The site on this antibiotic biosynthesis monooxygenase from Novosphingobium sp. poses a problem of mixed chemistry. Its helices and strands present methionine, leucine, isoleucine and valine alongside charged arginine, lysine and glutamate. A binder, here a nanobody, has to cover nonpolar surface without leaving polar groups buried and unpaired.

Target sequence: MAEKENWGLLGRMVAKPGKRDELIAALQESSRDVPGKLVYLIQLEQDDPDAFWINEVWADKASYDACLTMPQVGRGMEAIQSLVAGMEHRTETVPLGDFD

Starting nanobody: QVKLEESGGGLVQAGGSLRLSCAASGSTHNIFKIGWFRQAPGKEREFVADIFEWFRYPYYADSVKGRFTIYRDNYKNTVYLQMNSLKPEDTAVYYCNADDFDDDDDYWGQGTQVTVSS

All structures and binding effects described here are computed, not measured. Residues are numbered sequentially along each chain, without an antibody numbering scheme. Each trial alters the current lead, initially the starting nanobody, and is compared with it.

## Trial 1: Positions 30, 53, 55 and 56

Aspartate in place of Asn30, glutamine in place of Glu53, leucine in place of Phe55 and tyrosine in place of Arg56 are together predicted to impair binding severely. In the current lead, Phe55 lies against the target's Leu68, Met77 and Ile80, and Arg56 forms a salt bridge with target Glu92. The variant has no reliable pose, so the cause cannot be traced, and it is dropped.

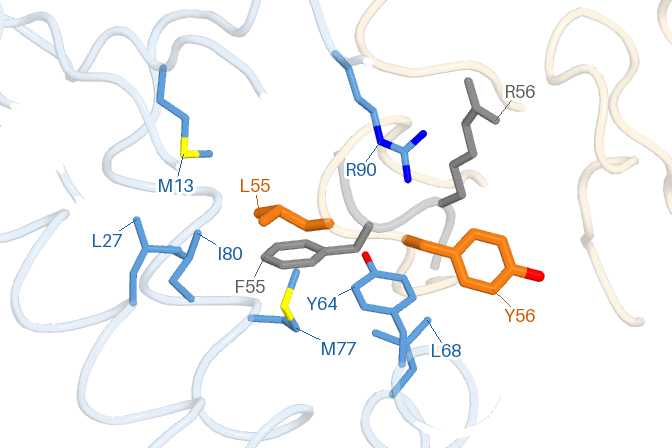
Leucine in place of Phe55 and tyrosine in place of Arg56 near target Leu68, Met77 and Arg90, with old side chains gray, new ones orange and target residues blue. Only one of the repeated predictions is pictured each time, with dashes for its possible hydrogen bonds; the text follows the consensus of the predictions, so the two can differ.

## Trial 2: Positions 52 and 55

With isoleucine in place of Phe52 and tryptophan in place of Phe55, the modelled interaction is about as strong as before. Position 52 gives up the target's Gln81 and Val84, while the larger ring at 55 keeps its helical partners and adds target Met87. The pose shifts, and gains and losses may cancel. Neither change is kept.

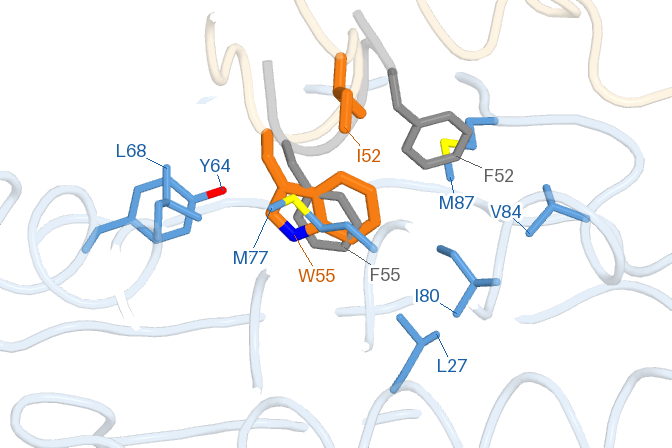
Tryptophan in place of Phe55 and isoleucine in place of Phe52, with target Leu68, Met77, Ile80, Val84 and Met87.

## Trial 3: Positions 31, 52, 56 and 101

Glycine in place of Ile31, leucine in place of Phe52, serine in place of Arg56 and arginine in place of Phe101 leave expected affinity essentially unchanged. The salt bridge to target Glu92 disappears, but so does a like-charge approach to target Arg90. Arg101 hydrogen-bonds to the backbone of target Gln81, yet lies near the target's positive Lys16. The current lead stands.

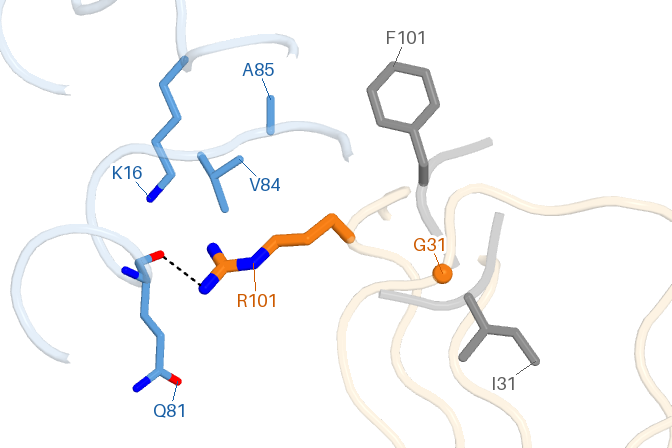
Arginine in place of Phe101 and glycine in place of Ile31, the old binder overlaid on the new pose, with target Lys16, Gln81 and Ala85.

## Trial 4: Position 101

Tyrosine in place of Phe101 is computed to be neutral. The ring still rests on the target's Gly86 and Glu88 but loses Val14, and its hydroxyl gains no steady hydrogen bond. The change is not retained.

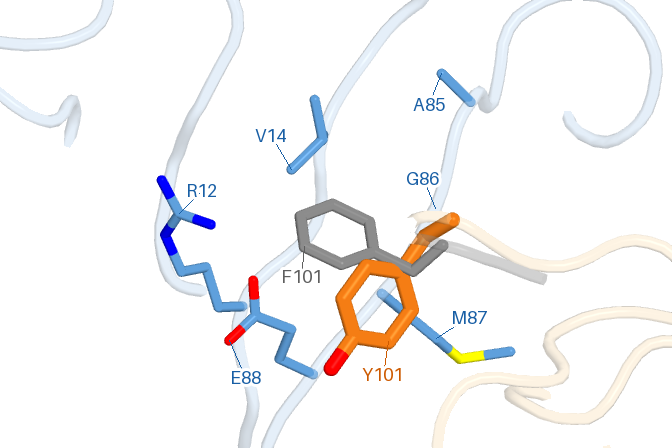
Tyrosine in place of Phe101, beside target Val14, Gly86 and Glu88.

## Trial 5: Positions 52 and 101

Alanine in place of Phe52 and methionine in place of Phe101 are predicted to improve binding. Met101, in CDR3, lies along the target from Val84 to Met87, a stretch that a flexible nonpolar chain may follow more easily than a ring. Ala52 only grazes the target, but the pose shifts and the binder's Phe32 reaches target Ile80 and Gln81. Neither change can be credited alone, and both enter the current lead.

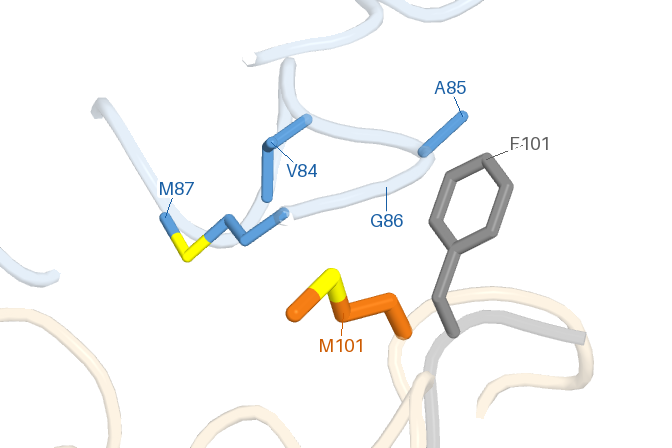
Methionine in place of Phe101, the old binder overlaid on the new pose, with target Val84 through Met87.

## Trial 6: Positions 57 and 99

Predicted binding holds level with asparagine in place of Tyr57 and tyrosine in place of Asp99. Tyr57 spans the target's Leu68, Val73, Gly74 and Met77, whereas asparagine retains only Leu68. Meanwhile Tyr99 settles against target Gln81, and the binder's Asp104 gains a salt bridge to target Lys16, possibly offsetting that loss. The pair is set aside.

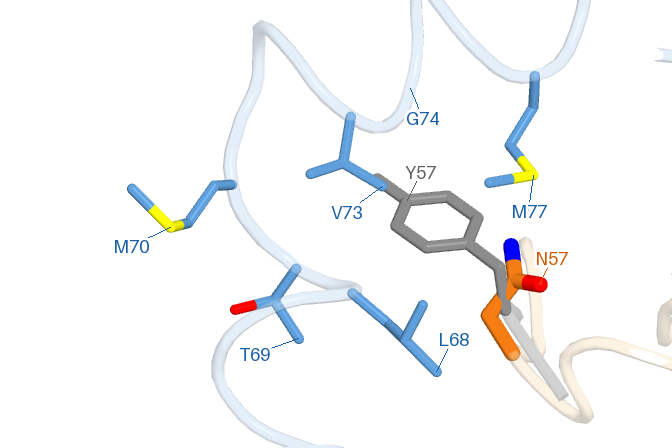
Asparagine in place of Tyr57, with target Leu68, Val73, Gly74 and Met77.

## Trial 7: Position 54

Leucine in place of Trp54 is expected to reduce affinity sharply. This CDR2 tryptophan covers the target's Leu10, Gly11, Met13, Met87 and Arg90, and without it no dependable pose emerges. Leucine is also hydrophobic, so the breadth and flatness of the indole probably matter on these strands. Tryptophan stays.

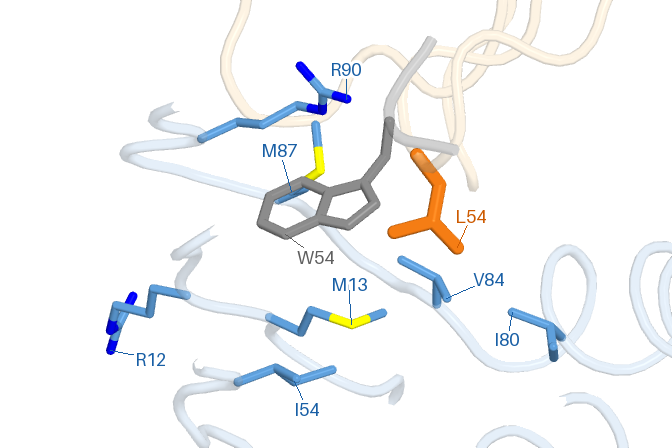
Leucine in place of Trp54, with target Met13, Met87 and Arg90.

## Trial 8: Position 99

Phenylalanine in place of Asp99 is computed to be favorable. Aspartate scarcely reaches target Gln81, while the ring lies against it. New hydrogen bonds link the binder's Lys33 to that glutamine and its Asn30 to the backbone of target Ala85, although binder Phe55 loses some contacts. An aromatic face seems to suit this spot better than a carboxylate; the loss of Tyr57 may mask a similar benefit in trial 6. Phe99 joins the current lead.

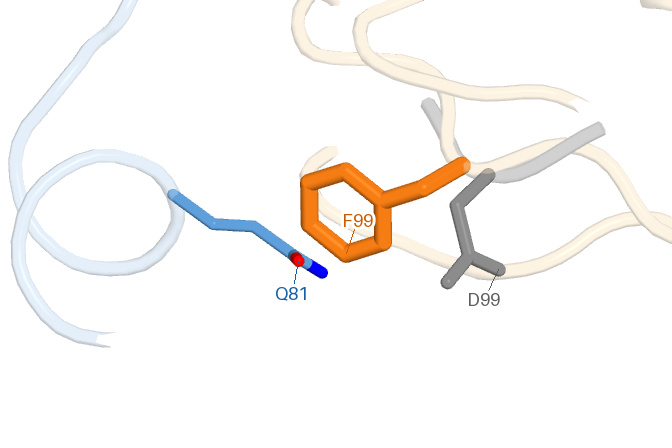
Phenylalanine in place of Asp99, beside target Gln81.

## Trial 9: Position 59

With histidine in place of Tyr59, the modelled interaction gets weaker. Tyrosine contacts target Met77 and hydrogen-bonds to the backbone of target Leu68. Histidine makes no lasting contact, presumably because it is too short, and the bond from binder Asn30 to target Ala85 also goes. Tyr59 is retained.

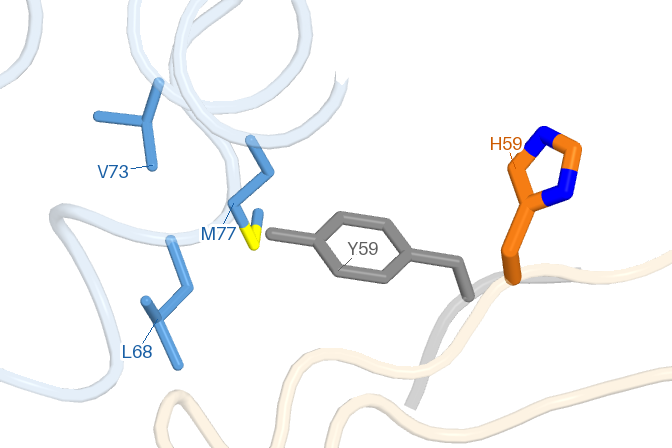
Histidine in place of Tyr59, with target Leu68, Val73 and Met77.

## Trial 10: Positions 29, 34, 53 and 56

Phenylalanine in place of His29, valine in place of Ile34, valine in place of Glu53 and histidine in place of Arg56 are expected to enhance affinity. His29, in CDR1, has no stable partner, but Phe29 covers the target's Val14, Gly86, Met87 and Glu88 and forms a backbone-to-backbone hydrogen bond with Met87. His56 stays against target Arg90 without arginine's full positive charge, and the valines make little or no contact. Added strand coverage and reduced repulsion are plausible causes, though neither is isolated. All four changes are carried forward.

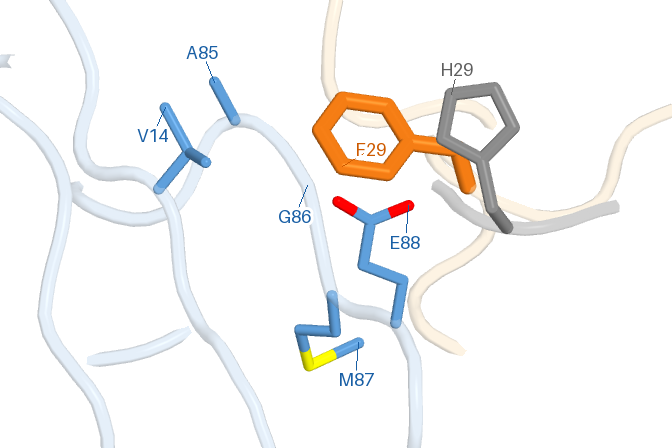
Phenylalanine in place of His29, the old binder overlaid on the new pose, with target Val14, Gly86, Met87 and Glu88.

## Trial 11: Positions 29, 55, 56 and 57

Isoleucine in place of Phe29, methionine in place of Phe55, aspartate in place of His56 and tryptophan in place of Tyr57 are computed to be strongly unfavorable. All four original rings touch the target, across both its strands and its helices. With no trustworthy pose for the variant, contacts cannot show which change does the harm. None is kept.

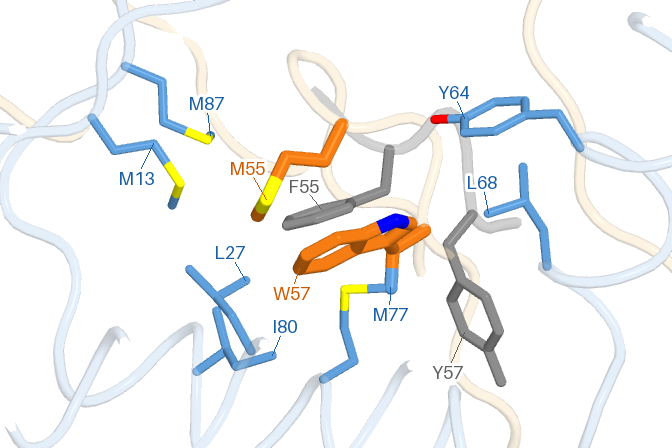
Methionine in place of Phe55 and tryptophan in place of Tyr57, with target Met13, Leu27, Leu68 and Met77.

## Trial 12: Positions 102 and 105

Glutamate in place of Asp102 and valine in place of Asp105 make no appreciable difference to predicted binding. Neither CDR3 aspartate engages the target steadily. Glu102 merely brushes target Ala85 and Val105 finds no partner, so the current lead remains as it is.

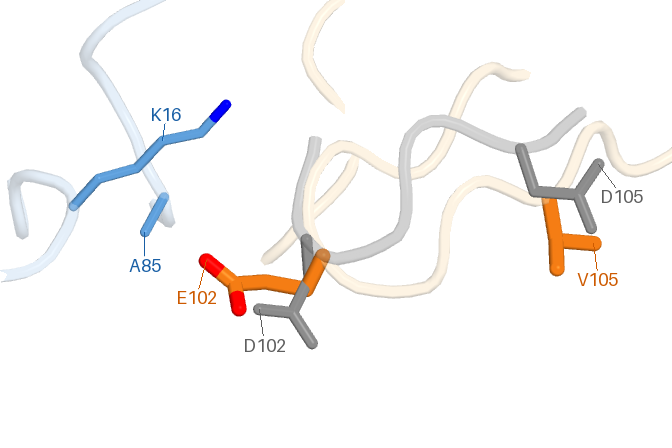
Glutamate in place of Asp102 and valine in place of Asp105, with target Lys16 and Ala85.

## Trial 13: Position 55

Leucine in place of Phe55 is predicted to impair binding greatly. The phenyl ring sits among the target's Met13, Leu27, Met77 and Ile80. Leucine keeps the backbone hydrogen bond to target Tyr64 and touches target Leu68 and Met77, but misses the rest of that cluster, suggesting that it underfills a hydrophobic pocket. The same change may contribute to the result of trial 1. Phe55 stays.

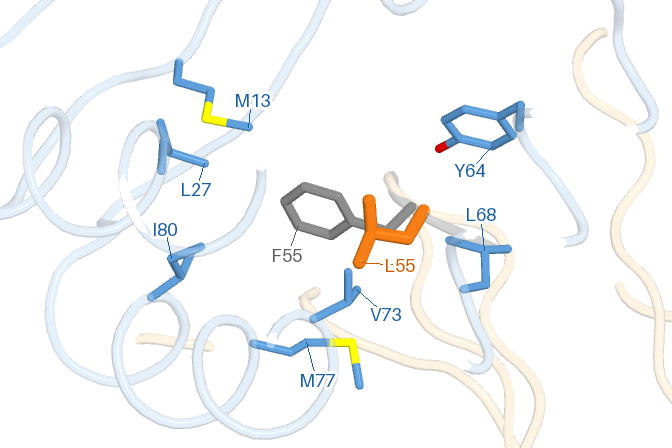
Leucine in place of Phe55, with target Met13, Leu27, Tyr64, Met77 and Ile80.

## Trial 14: Positions 29, 32, 55 and 56

With leucine in place of Phe29, tyrosine in place of Phe32, tryptophan in place of Phe55 and glutamate in place of His56, the modelled interaction gets much weaker. Leu29 loses hold of the strands, and Trp55 misses the target's Met13 and Leu27. Tyr32 adds a hydrogen bond to the backbone of target Met77, and Glu56 forms a salt bridge with target Arg90, though close to the target's negative Glu92. Since Trp55 is tolerated in trial 2, it cannot simply take the blame. The set is discarded.

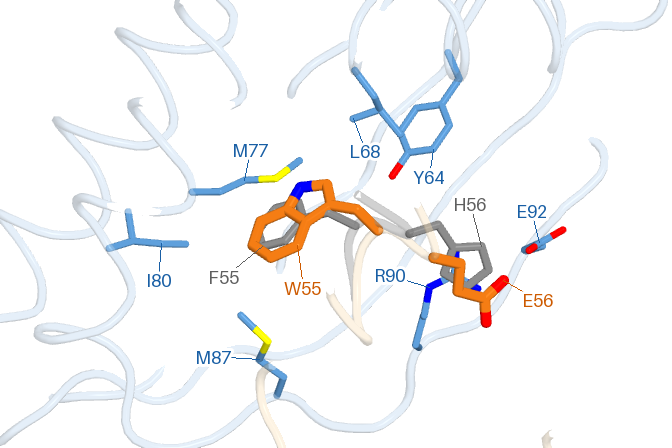
Tryptophan in place of Phe55 and glutamate in place of His56, with target Met77, Ile80, Arg90 and Glu92.

## Trial 15: Positions 30, 55, 57 and 101

Phenylalanine in place of Asn30, aspartate in place of Phe55, isoleucine in place of Tyr57 and valine in place of Met101 are expected to reduce affinity steeply. Asp55 keeps only its backbone bond to target Tyr64, and a carboxylate is likely a poor match for the nonpolar pocket. Ile57 and Val101 cover less of the target, while Phe30 forfeits the hydrogen bond to target Ala85. The current lead is unchanged.

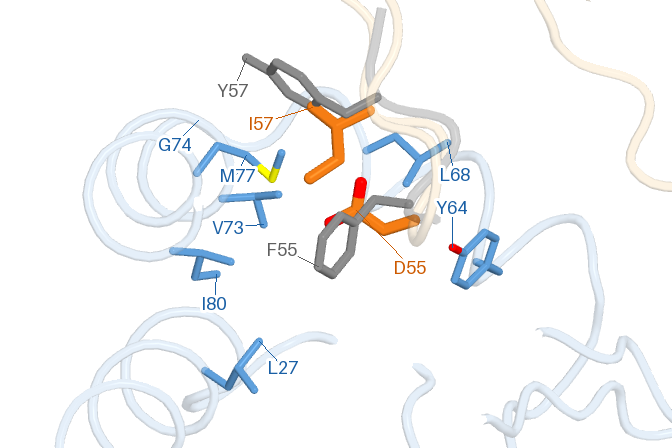
Aspartate in place of Phe55 and isoleucine in place of Tyr57, with target Leu27, Tyr64, Val73 and Met77.

## Trial 16: Positions 29, 52, 56 and 102

Arginine in place of Phe29, tryptophan in place of Ala52, glycine in place of His56 and valine in place of Asp102 are computed to be highly unfavorable. Arg29 keeps the backbone bond to target Met87 and pairs with target Glu88, but leaves the target's Val14 and Gly86 and approaches its positive Arg12. Gly56 loses target Arg90. New contacts from Trp52 to target Met77 and from Val102 to target Ala85 apparently do not compensate, and nothing is carried forward.

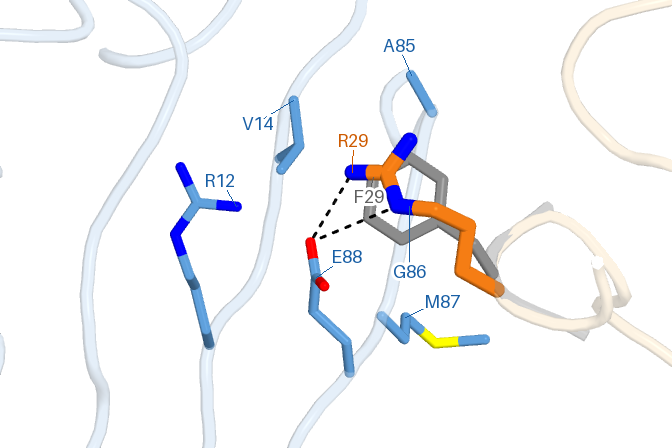
Arginine in place of Phe29, with target Arg12, Val14, Met87 and Glu88.

## The resulting nanobody

The best design overall comes from trial 10 and is predicted to bind far better than the start. It carries Phe29, Val34, Ala52, Val53, His56, Phe99 and Met101.

Final sequence: QVKLEESGGGLVQAGGSLRLSCAASGSTFNIFKVGWFRQAPGKEREFVADIAVWFHYPYYADSVKGRFTIYRDNYKNTVYLQMNSLKPEDTAVYYCNAFDMDDDDDYWGQGTQVTVSS

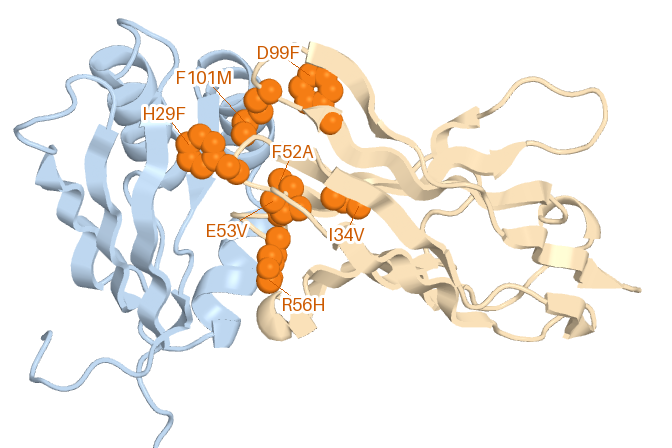
The whole final complex, with the target pale blue, the binder pale orange and side chains that differ from the start as orange spheres.

## What this target asks of a binder

The predictions favor an aromatic core in CDR2: Trp54 across the target's strands and Phe55 among its Met13, Leu27, Met77 and Ile80. Single changes also support tyrosine at binder position 59 and phenylalanine at 99, the latter against target Gln81.

Evidence from combined changes is less direct. It favors Phe29 and a flexible Met101 around target Gly86 and Met87, Tyr57 over target Leu68 and Met77, a small residue at 52, and a largely neutral histidine at 56 beside target Arg90. The binder's Phe32 adds nonpolar contact, and its Asn30 and framework Asn74 supply hydrogen bonds.

The models argue most clearly against leucine at 54 or 55, and also against histidine at 59. Designs that put charge at 29 or 55 fare poorly too, and new salt bridges do not appear to repay the loss of aromatic packing at those positions.